Target, a DUF4258 domain-containing protein from the Terrabacteria group: MSEGPDYAELRRIFEAKQYVLTAHASSRAIERDIDDFEIEEAVLAGSVIEDYPDDKYSPSCLILGRTRRGRILHVHLCYPPTVKVITVYEPSPDEWESDLKTRKS

Starting nanobody: QVQLAETGGGLVQPGGARTLSCAASESISSLYAVGWYRQAPGKPRELVAEILRHGIADYGDSLKGRFTISRDNAANTVNLQMNNLAPEDTALYYCNANLLTRRSDPEYWGQGTQVTVSS

Co-folded model of the target and the binder:
């Protein structure tokens, strides 16, 4: 965990709206009625719960965050220098323990 | 160019089960997301399930608990186990894959396999 993304840089990029949604992430957001502000709120208020520094195309991580309206989201994104939101969803209790941070086996 | 081939469709009785399989022309470990969509006549295509390279599975809202997506790396397939099927599950089921690159996130579709649940 000490080698996750530079969260200060990630926060700066999100506050400046310098991130990109992939076509995949955009489709998921539309299907789930998740707007861009909710994604931003979740990332800015959230924390990294899984880290993938060896991800094939770019280091990436999974963030758990709560929107201002109380919605709980998982946001999967690539690290700087090009921050892409890869996917977004509401975590399912079928896949995650009650803390929504720990995978069910 | 990734090619996807669906198998496992056909006619099934209400309450029955069926497994769909999607074979890919490239290693599924190199694909970022592989999943299943379905489309009934006159309706928009909807997400059924997808599985990411990191094992995260995501399901359409009304489909949780009945459908399970899994990856079989040895067979190079992504499988959809469908249980307790009902007539409203009748649709053309498509395999879909996303390959994330530095510059794009190309998307690929199979030709689809028909699942028909008798009334």
């Amino acid at each position: 965990m000490s080698e996750g993304p530079d969260y200060a840089e990630l926060r700066r990029i999100f506050e400046a709206k310098q991130y990109v949604l992939t076509a995949h992430a955009s489709s998921r957001a539309i299907e789930r009625d998740i707007d861009d502000f909710e994604i931003e709120e979740a990332v800015l208020a959230g924390s990294v719960i899984e880290d993938y520094p060896d991800d094939k195309y770019s280091p990436s991580c999974l963030i758990l965050g709560r929107t201002r309206r109380g919605r709980i989201l998982h946001v999967h994104l690539c690290y700087p220098p090009t921050v892409k939101v890869i996917t977004v969803y509401e975590p399912s209790p079928d896949e995650w323990e009650s803390d929504l941070k720990t995978r069910k086996s | 160019q990734v090619q996807l081939a669906e198998t496992g469709g056909g006619l099934v009785q209400p309450g029955g089960a069926r497994t769909l399989s999607c074979a890919a022309s490239e290693s599924i470990s190199s694909l970022y997301a592989v999943g299943w969509y379905r489309q009934a006549p006159g309706k928009p295509r909807e997400l059924v399930a997808e599985i990411l390279r990191h094992g995260i599975a995501d399901y359409g809202d009304s489909l949780k608990g009945r459908f399970t997506i899994s990856r079989d790396n040895a067979a190079n397939t992504v499988n959809l186990q469908m249980n307790n099927l009902a007539p409203e599950d009748t649709a053309l089921y498509y395999c879909n894959a996303n390959l994330l690159t530095r510059r794009s996130d190309p998307e690929y579709w199979g030709q689809g396999t028909q699942v028909t649940v008798s009334s």

Numbering runs sequentially along each chain, without an antibody scheme. The target site combines helix residues (H24, R28, R32), strand residues (H76, K84, I86, Y89) and loops (T22, D55 to Y57, R103). All structures and binding effects here are predictions, not measurements, and may be mistaken.

Every replacement is in the nanobody. Each mutant is compared with the parent sequence, the best design so far, and its replacements carry forward only if it becomes the new parent.

Q: R53 in CDR2 forms a salt bridge with target D55, G55 grazes target R103, and N98 in CDR3 rests against target H24. What do R53F, G55A and N98G do?

A: The mutant is predicted to bind worse. It has no reliable modelled pose, so the loss of the charge pair is only a possible cause.

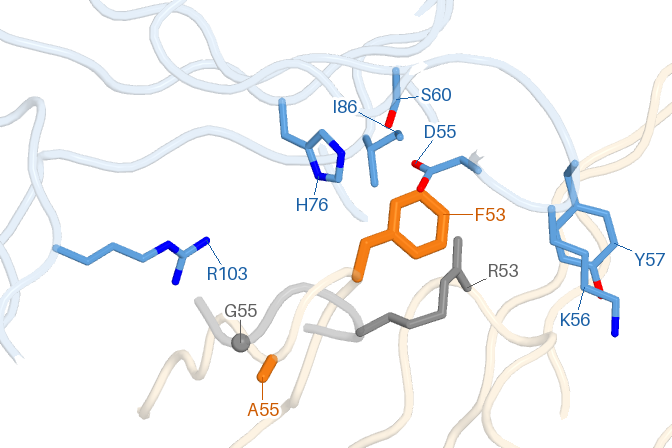
R53F and G55A near target D55 and R103, with old side chains gray, new ones orange and target residues blue. Dashes in these pictures mark polar contacts in a single prediction; only those that persist from model to model count as bonds in the text.

Q: A57 in CDR2 lightly touches target E95, and N98 meets target H24. What about A57L with N98F?

A: A much stronger binder is expected, and it becomes the parent sequence. L57 lies against target E95, while F98 covers target A23 and H24. Both larger side chains probably bury more surface, though their contributions cannot be separated.

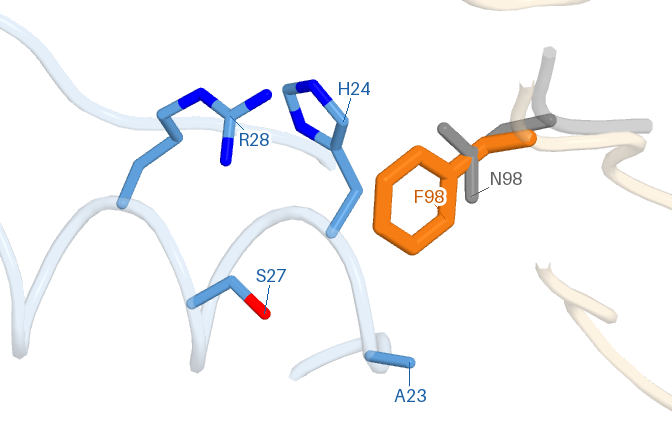
N98F beside target A23 and H24.

Q: In CDR3, L100 contacts target I86, while D105 touches target T22 and A23 and hydrogen-bonds to the latter's backbone. How do L100F and D105E fare?

A: They are expected to hurt. F100 adds contacts with target T22, H24 and Y57, and E105 keeps the backbone bond but packs only against T22. These contacts do not clearly explain the decline.

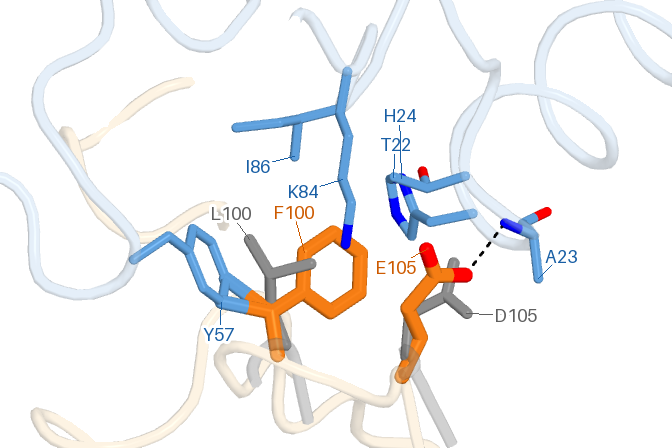
L100F and D105E among target T22, A23, Y57 and I86.

Q: F98 covers target A23 and H24, R102 in CDR3 meets target Y57 and forms a backbone hydrogen bond with target K84, and D105 holds target T22 and A23. What follows from F98L, R102E and D105K?

A: Predicted binding is far worse. L98 retains only target H24, and neither E102 nor K105 keeps a lasting contact. The two charge reversals may detach this stretch of CDR3.

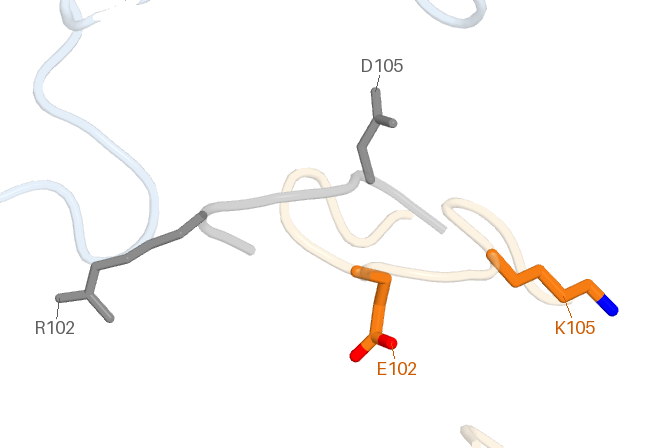
D105K and R102E, with the old binder laid onto the new pose and no target residue close enough to draw.

Q: I56 in CDR2 nestles against target L62 and Y89, and T101 in CDR3 skims target Y57 and K84. What happens with I56V and T101P?

A: The pair is expected to hurt greatly, and no dependable pose emerges. Valine may underfill the hydrophobic patch, or proline may distort CDR3.

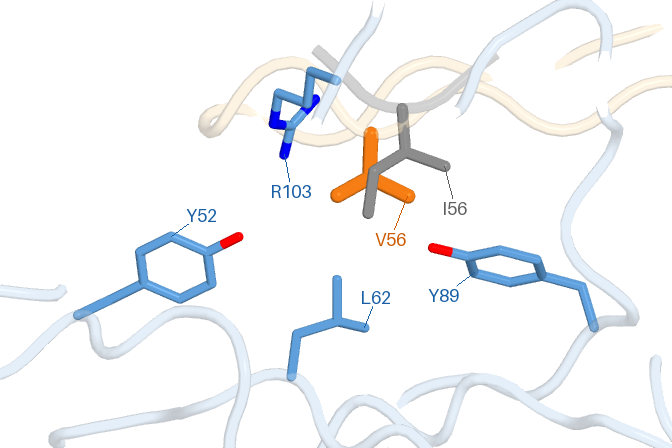
I56V beside target L62 and Y89.

Q: A33 in CDR1 brushes target H24, R102 engages target Y57 and K84, and D105 bonds to the backbone of target A23. What do A33N, R102F and D105Y bring?

A: This is expected to be a much weaker binder. Its placement is uncertain, but a lost carboxylate and two added rings could disrupt the fit of CDR3.

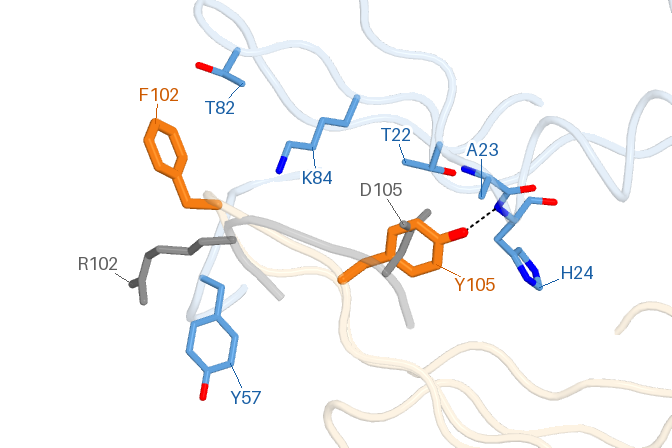
D105Y and R102F near target T22, A23, Y57 and K84.

Q: S30 in CDR1 makes a backbone hydrogen bond with target K56, and F98 sits over target A23 and H24. How does S30W with F98S compare?

A: It is predicted to bind worse. W30 leans on target K56 without that bond, and S98 hardly reaches target H24. Losing the ring at 98 plausibly uncovers useful surface.

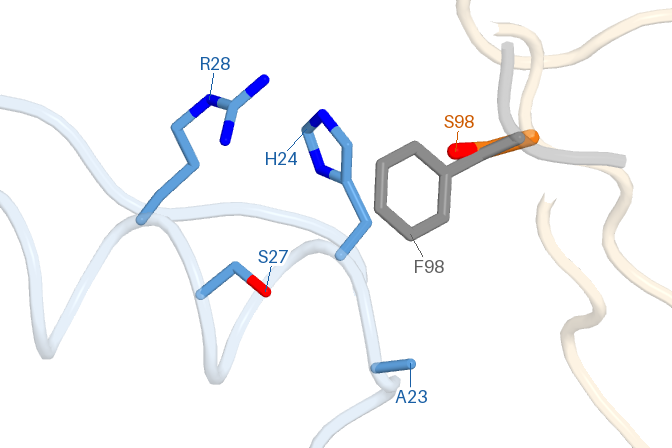
F98S beside target A23 and H24.

Q: In CDR2, E50 hydrogen-bonds to target H24 and pairs with target R28, R53 pairs with target D55, and D58 with target R32. What is the effect of E50W, R53Y and D58E?

A: They are expected to hurt badly. W50 only stacks against target H24, Y53 hydrogen-bonds to target D55, and E58 turns to target R28, H24 and T87. Three salt bridges give way to one, which probably suits this charged surface poorly.

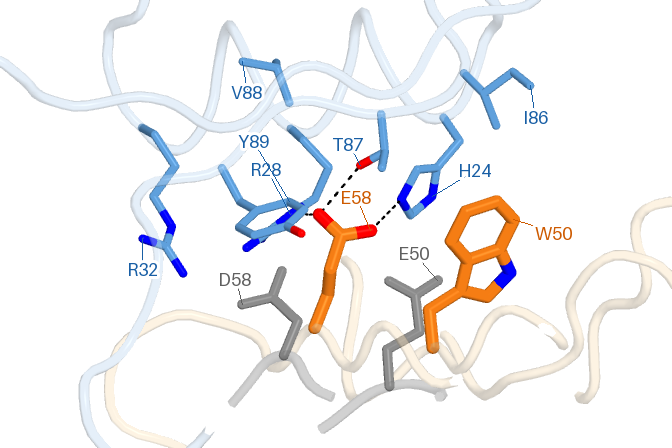
D58E and E50W among target H24, R28, R32 and T87.

Q: E50 holds target H24 and R28, T101 grazes target Y57 and K84, and D105 meets target T22 and A23. What about E50W, T101W and D105L?

A: The mutant is predicted to bind far worse, with no trustworthy pose. Hydrophobic side chains cannot make the polar bonds of the two acids, which may be why.

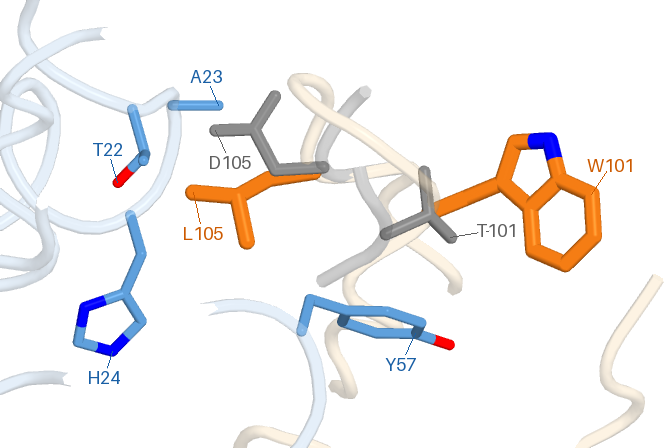
D105L and T101W near target T22, A23 and Y57, with the mutant laid onto the parent's pose.

Q: D105 touches target T22 and A23, while its neighbors P106 and E107 have no persistent target contact. What do D105E, P106T and E107Q do?

A: They are expected to help, and all three enter the parent sequence. E105 keeps the backbone bond to target A23 and gains a salt bridge with target K84, while T106 and Q107 stay clear. The longer acid may contribute, but D105E made no such bridge alongside L100F, so the surrounding loop probably matters.

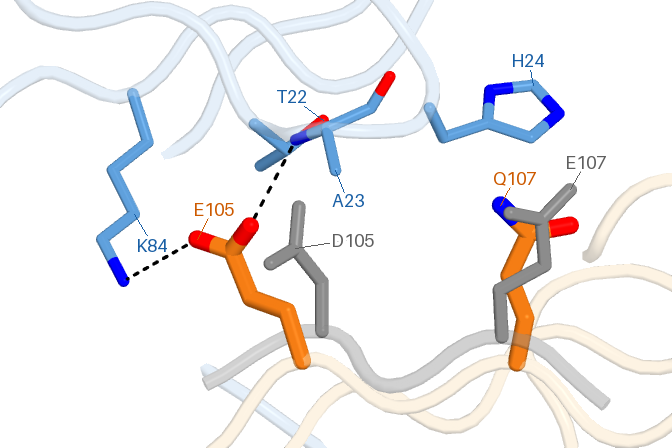
D105E and E107Q with target T22, A23 and K84.

Q: S29 in CDR1 brushes target K56. H54 in CDR2 touches target Y52, hydrogen-bonds to target D55 and makes a backbone bond with target R103. How do S29T and H54S fare?

A: Expect a weaker binder. T29 makes no regular contact, S54 keeps only the backbone bond, and binder I56 loses target L62. Serine is probably too short to replace the ring.

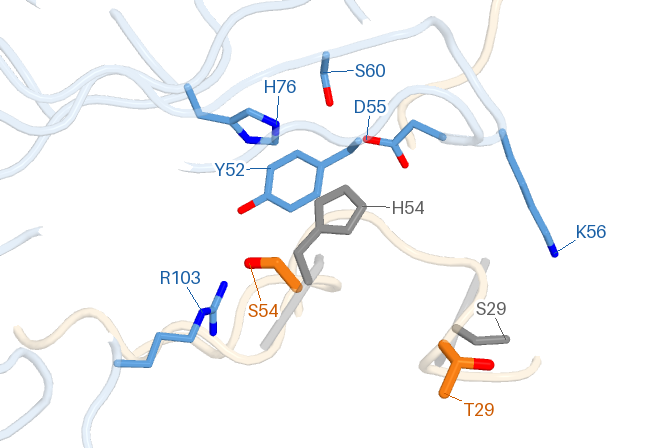
H54S and S29T near target Y52, D55, K56 and R103.

Q: L100 now lies against target Y57 and I86, and R102 against target Y57. What follows from L100M and R102N?

A: Binding is predicted to be worse. M100 keeps both partners, but N102 scarcely reaches target Y57, suggesting that arginine's length is useful.

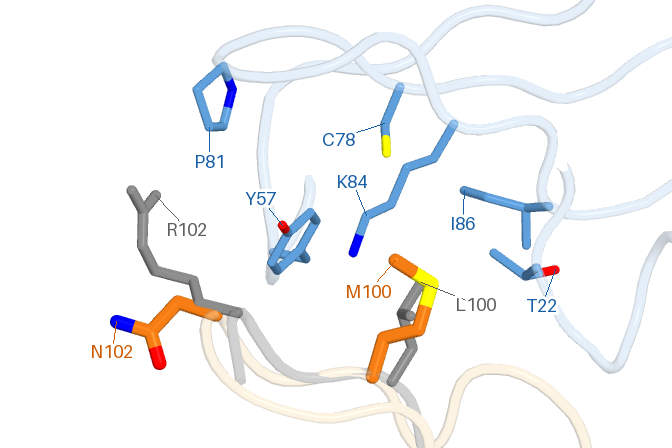
L100M and R102N near target Y57 and I86.

Q: S29 grazes target K56, Y59 in CDR2 skims target R32 and E95, and L100 contacts target Y57 and I86. What happens with S29N, Y59H and L100D?

A: A far weaker binder is expected. N29 has no stable contact, H59 forms a backbone bond with target R32, and D100 trades its packing for a salt bridge with target K84. That bridge seems a poor substitute for hydrophobic contact.

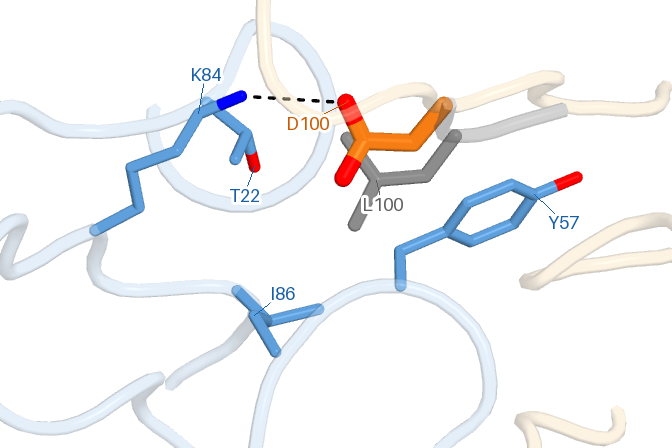
L100D among target Y57, K84 and I86.

Q: Y32 in CDR1 hydrogen-bonds to target H76 and touches target I86, H54 engages target Y52, D55 and R103, and R102 meets target Y57. What about Y32F, H54N and R102E?

A: Together they are expected to hurt considerably. F32 loses target H76, N54 bonds to target Y52 but loses D55, and E102 makes only glancing contacts. The missing tyrosine hydroxyl is one likely contributor.

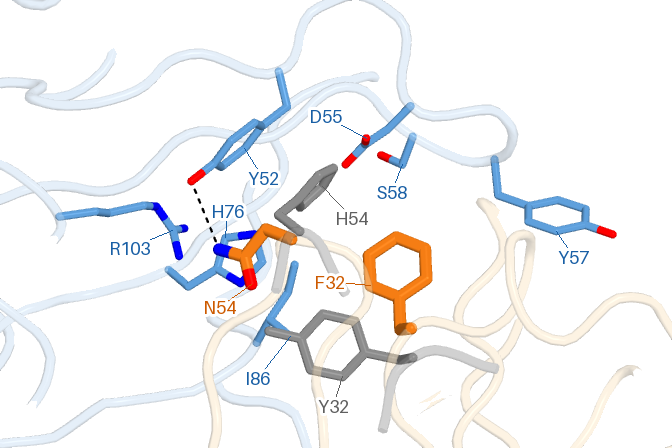
H54N and Y32F near target Y52, D55, H76 and I86.

Q: Y32 and L100 both contact target I86, with Y32 also bonding to target H76, and D58 pairs with target R32. How do Y32A, D58E and L100T compare?

A: The mutant is predicted to bind much worse. E58 keeps the salt bridge, but A32 loses its contacts and T100 only brushes the surface. The smaller side chains probably leave target I86 exposed.

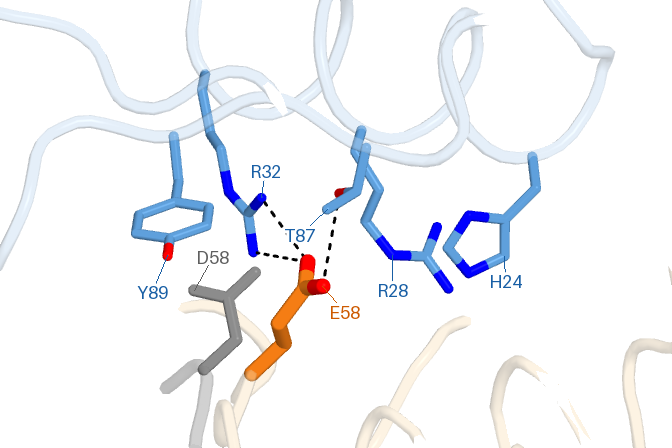
D58E near target R28, R32 and T87.

Q: S30 now only grazes target K56, and V34 in CDR1 has no sustained target contact. What do S30N and V34I do?

A: They are expected to make little difference, so the parent sequence stays. N30 gains a hydrogen bond to target K56, perhaps too exposed to count, and I34 remains out of contact.

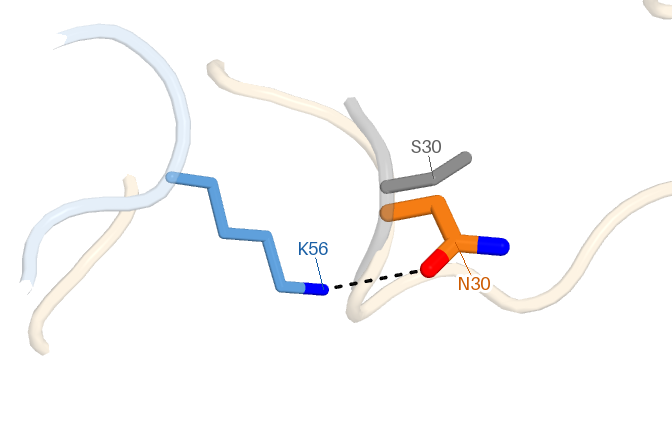
S30N beside target K56.

The best design carries A57L, N98F, D105E, P106T and E107Q. It is predicted to bind far better than the start, with moderate confidence in the modelled interface.

Final nanobody: QVQLAETGGGLVQPGGARTLSCAASESISSLYAVGWYRQAPGKPRELVAEILRHGILDYGDSLKGRFTISRDNAANTVNLQMNNLAPEDTALYYCNAFLLTRRSETQYWGQGTQVTVSS

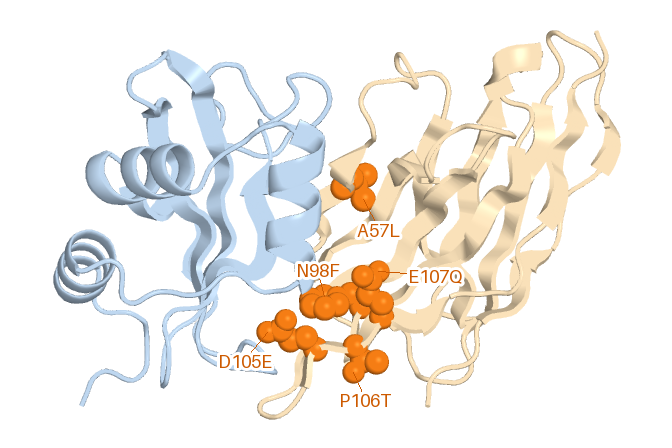
The final complex, with the target pale blue, the binder pale orange and side chains that differ from the start as orange spheres.

Since every mutant combines replacements, lessons about single positions are inferences. The predictions favor charge matching from CDR2: acids at binder 50 and 58 for target R28 and R32, and arginine at 53 for target D55. They favor binder Y32 against target H76 and H54 against target Y52 and D55, both rings that can hydrogen-bond.

For packing, they favor binder F98 over target H24, L100 against target Y57 and I86, I56 against target L62 and Y89, L57 against target E95, and the long R102 along target Y57. Binder 105 suits an acid that bonds to the backbone of target A23 and, given a suitable loop, reaches target K84. The predictions disfavor shrinking the packing residues, reversing the charges in CDR3, and replacing the interface acids with hydrophobic side chains.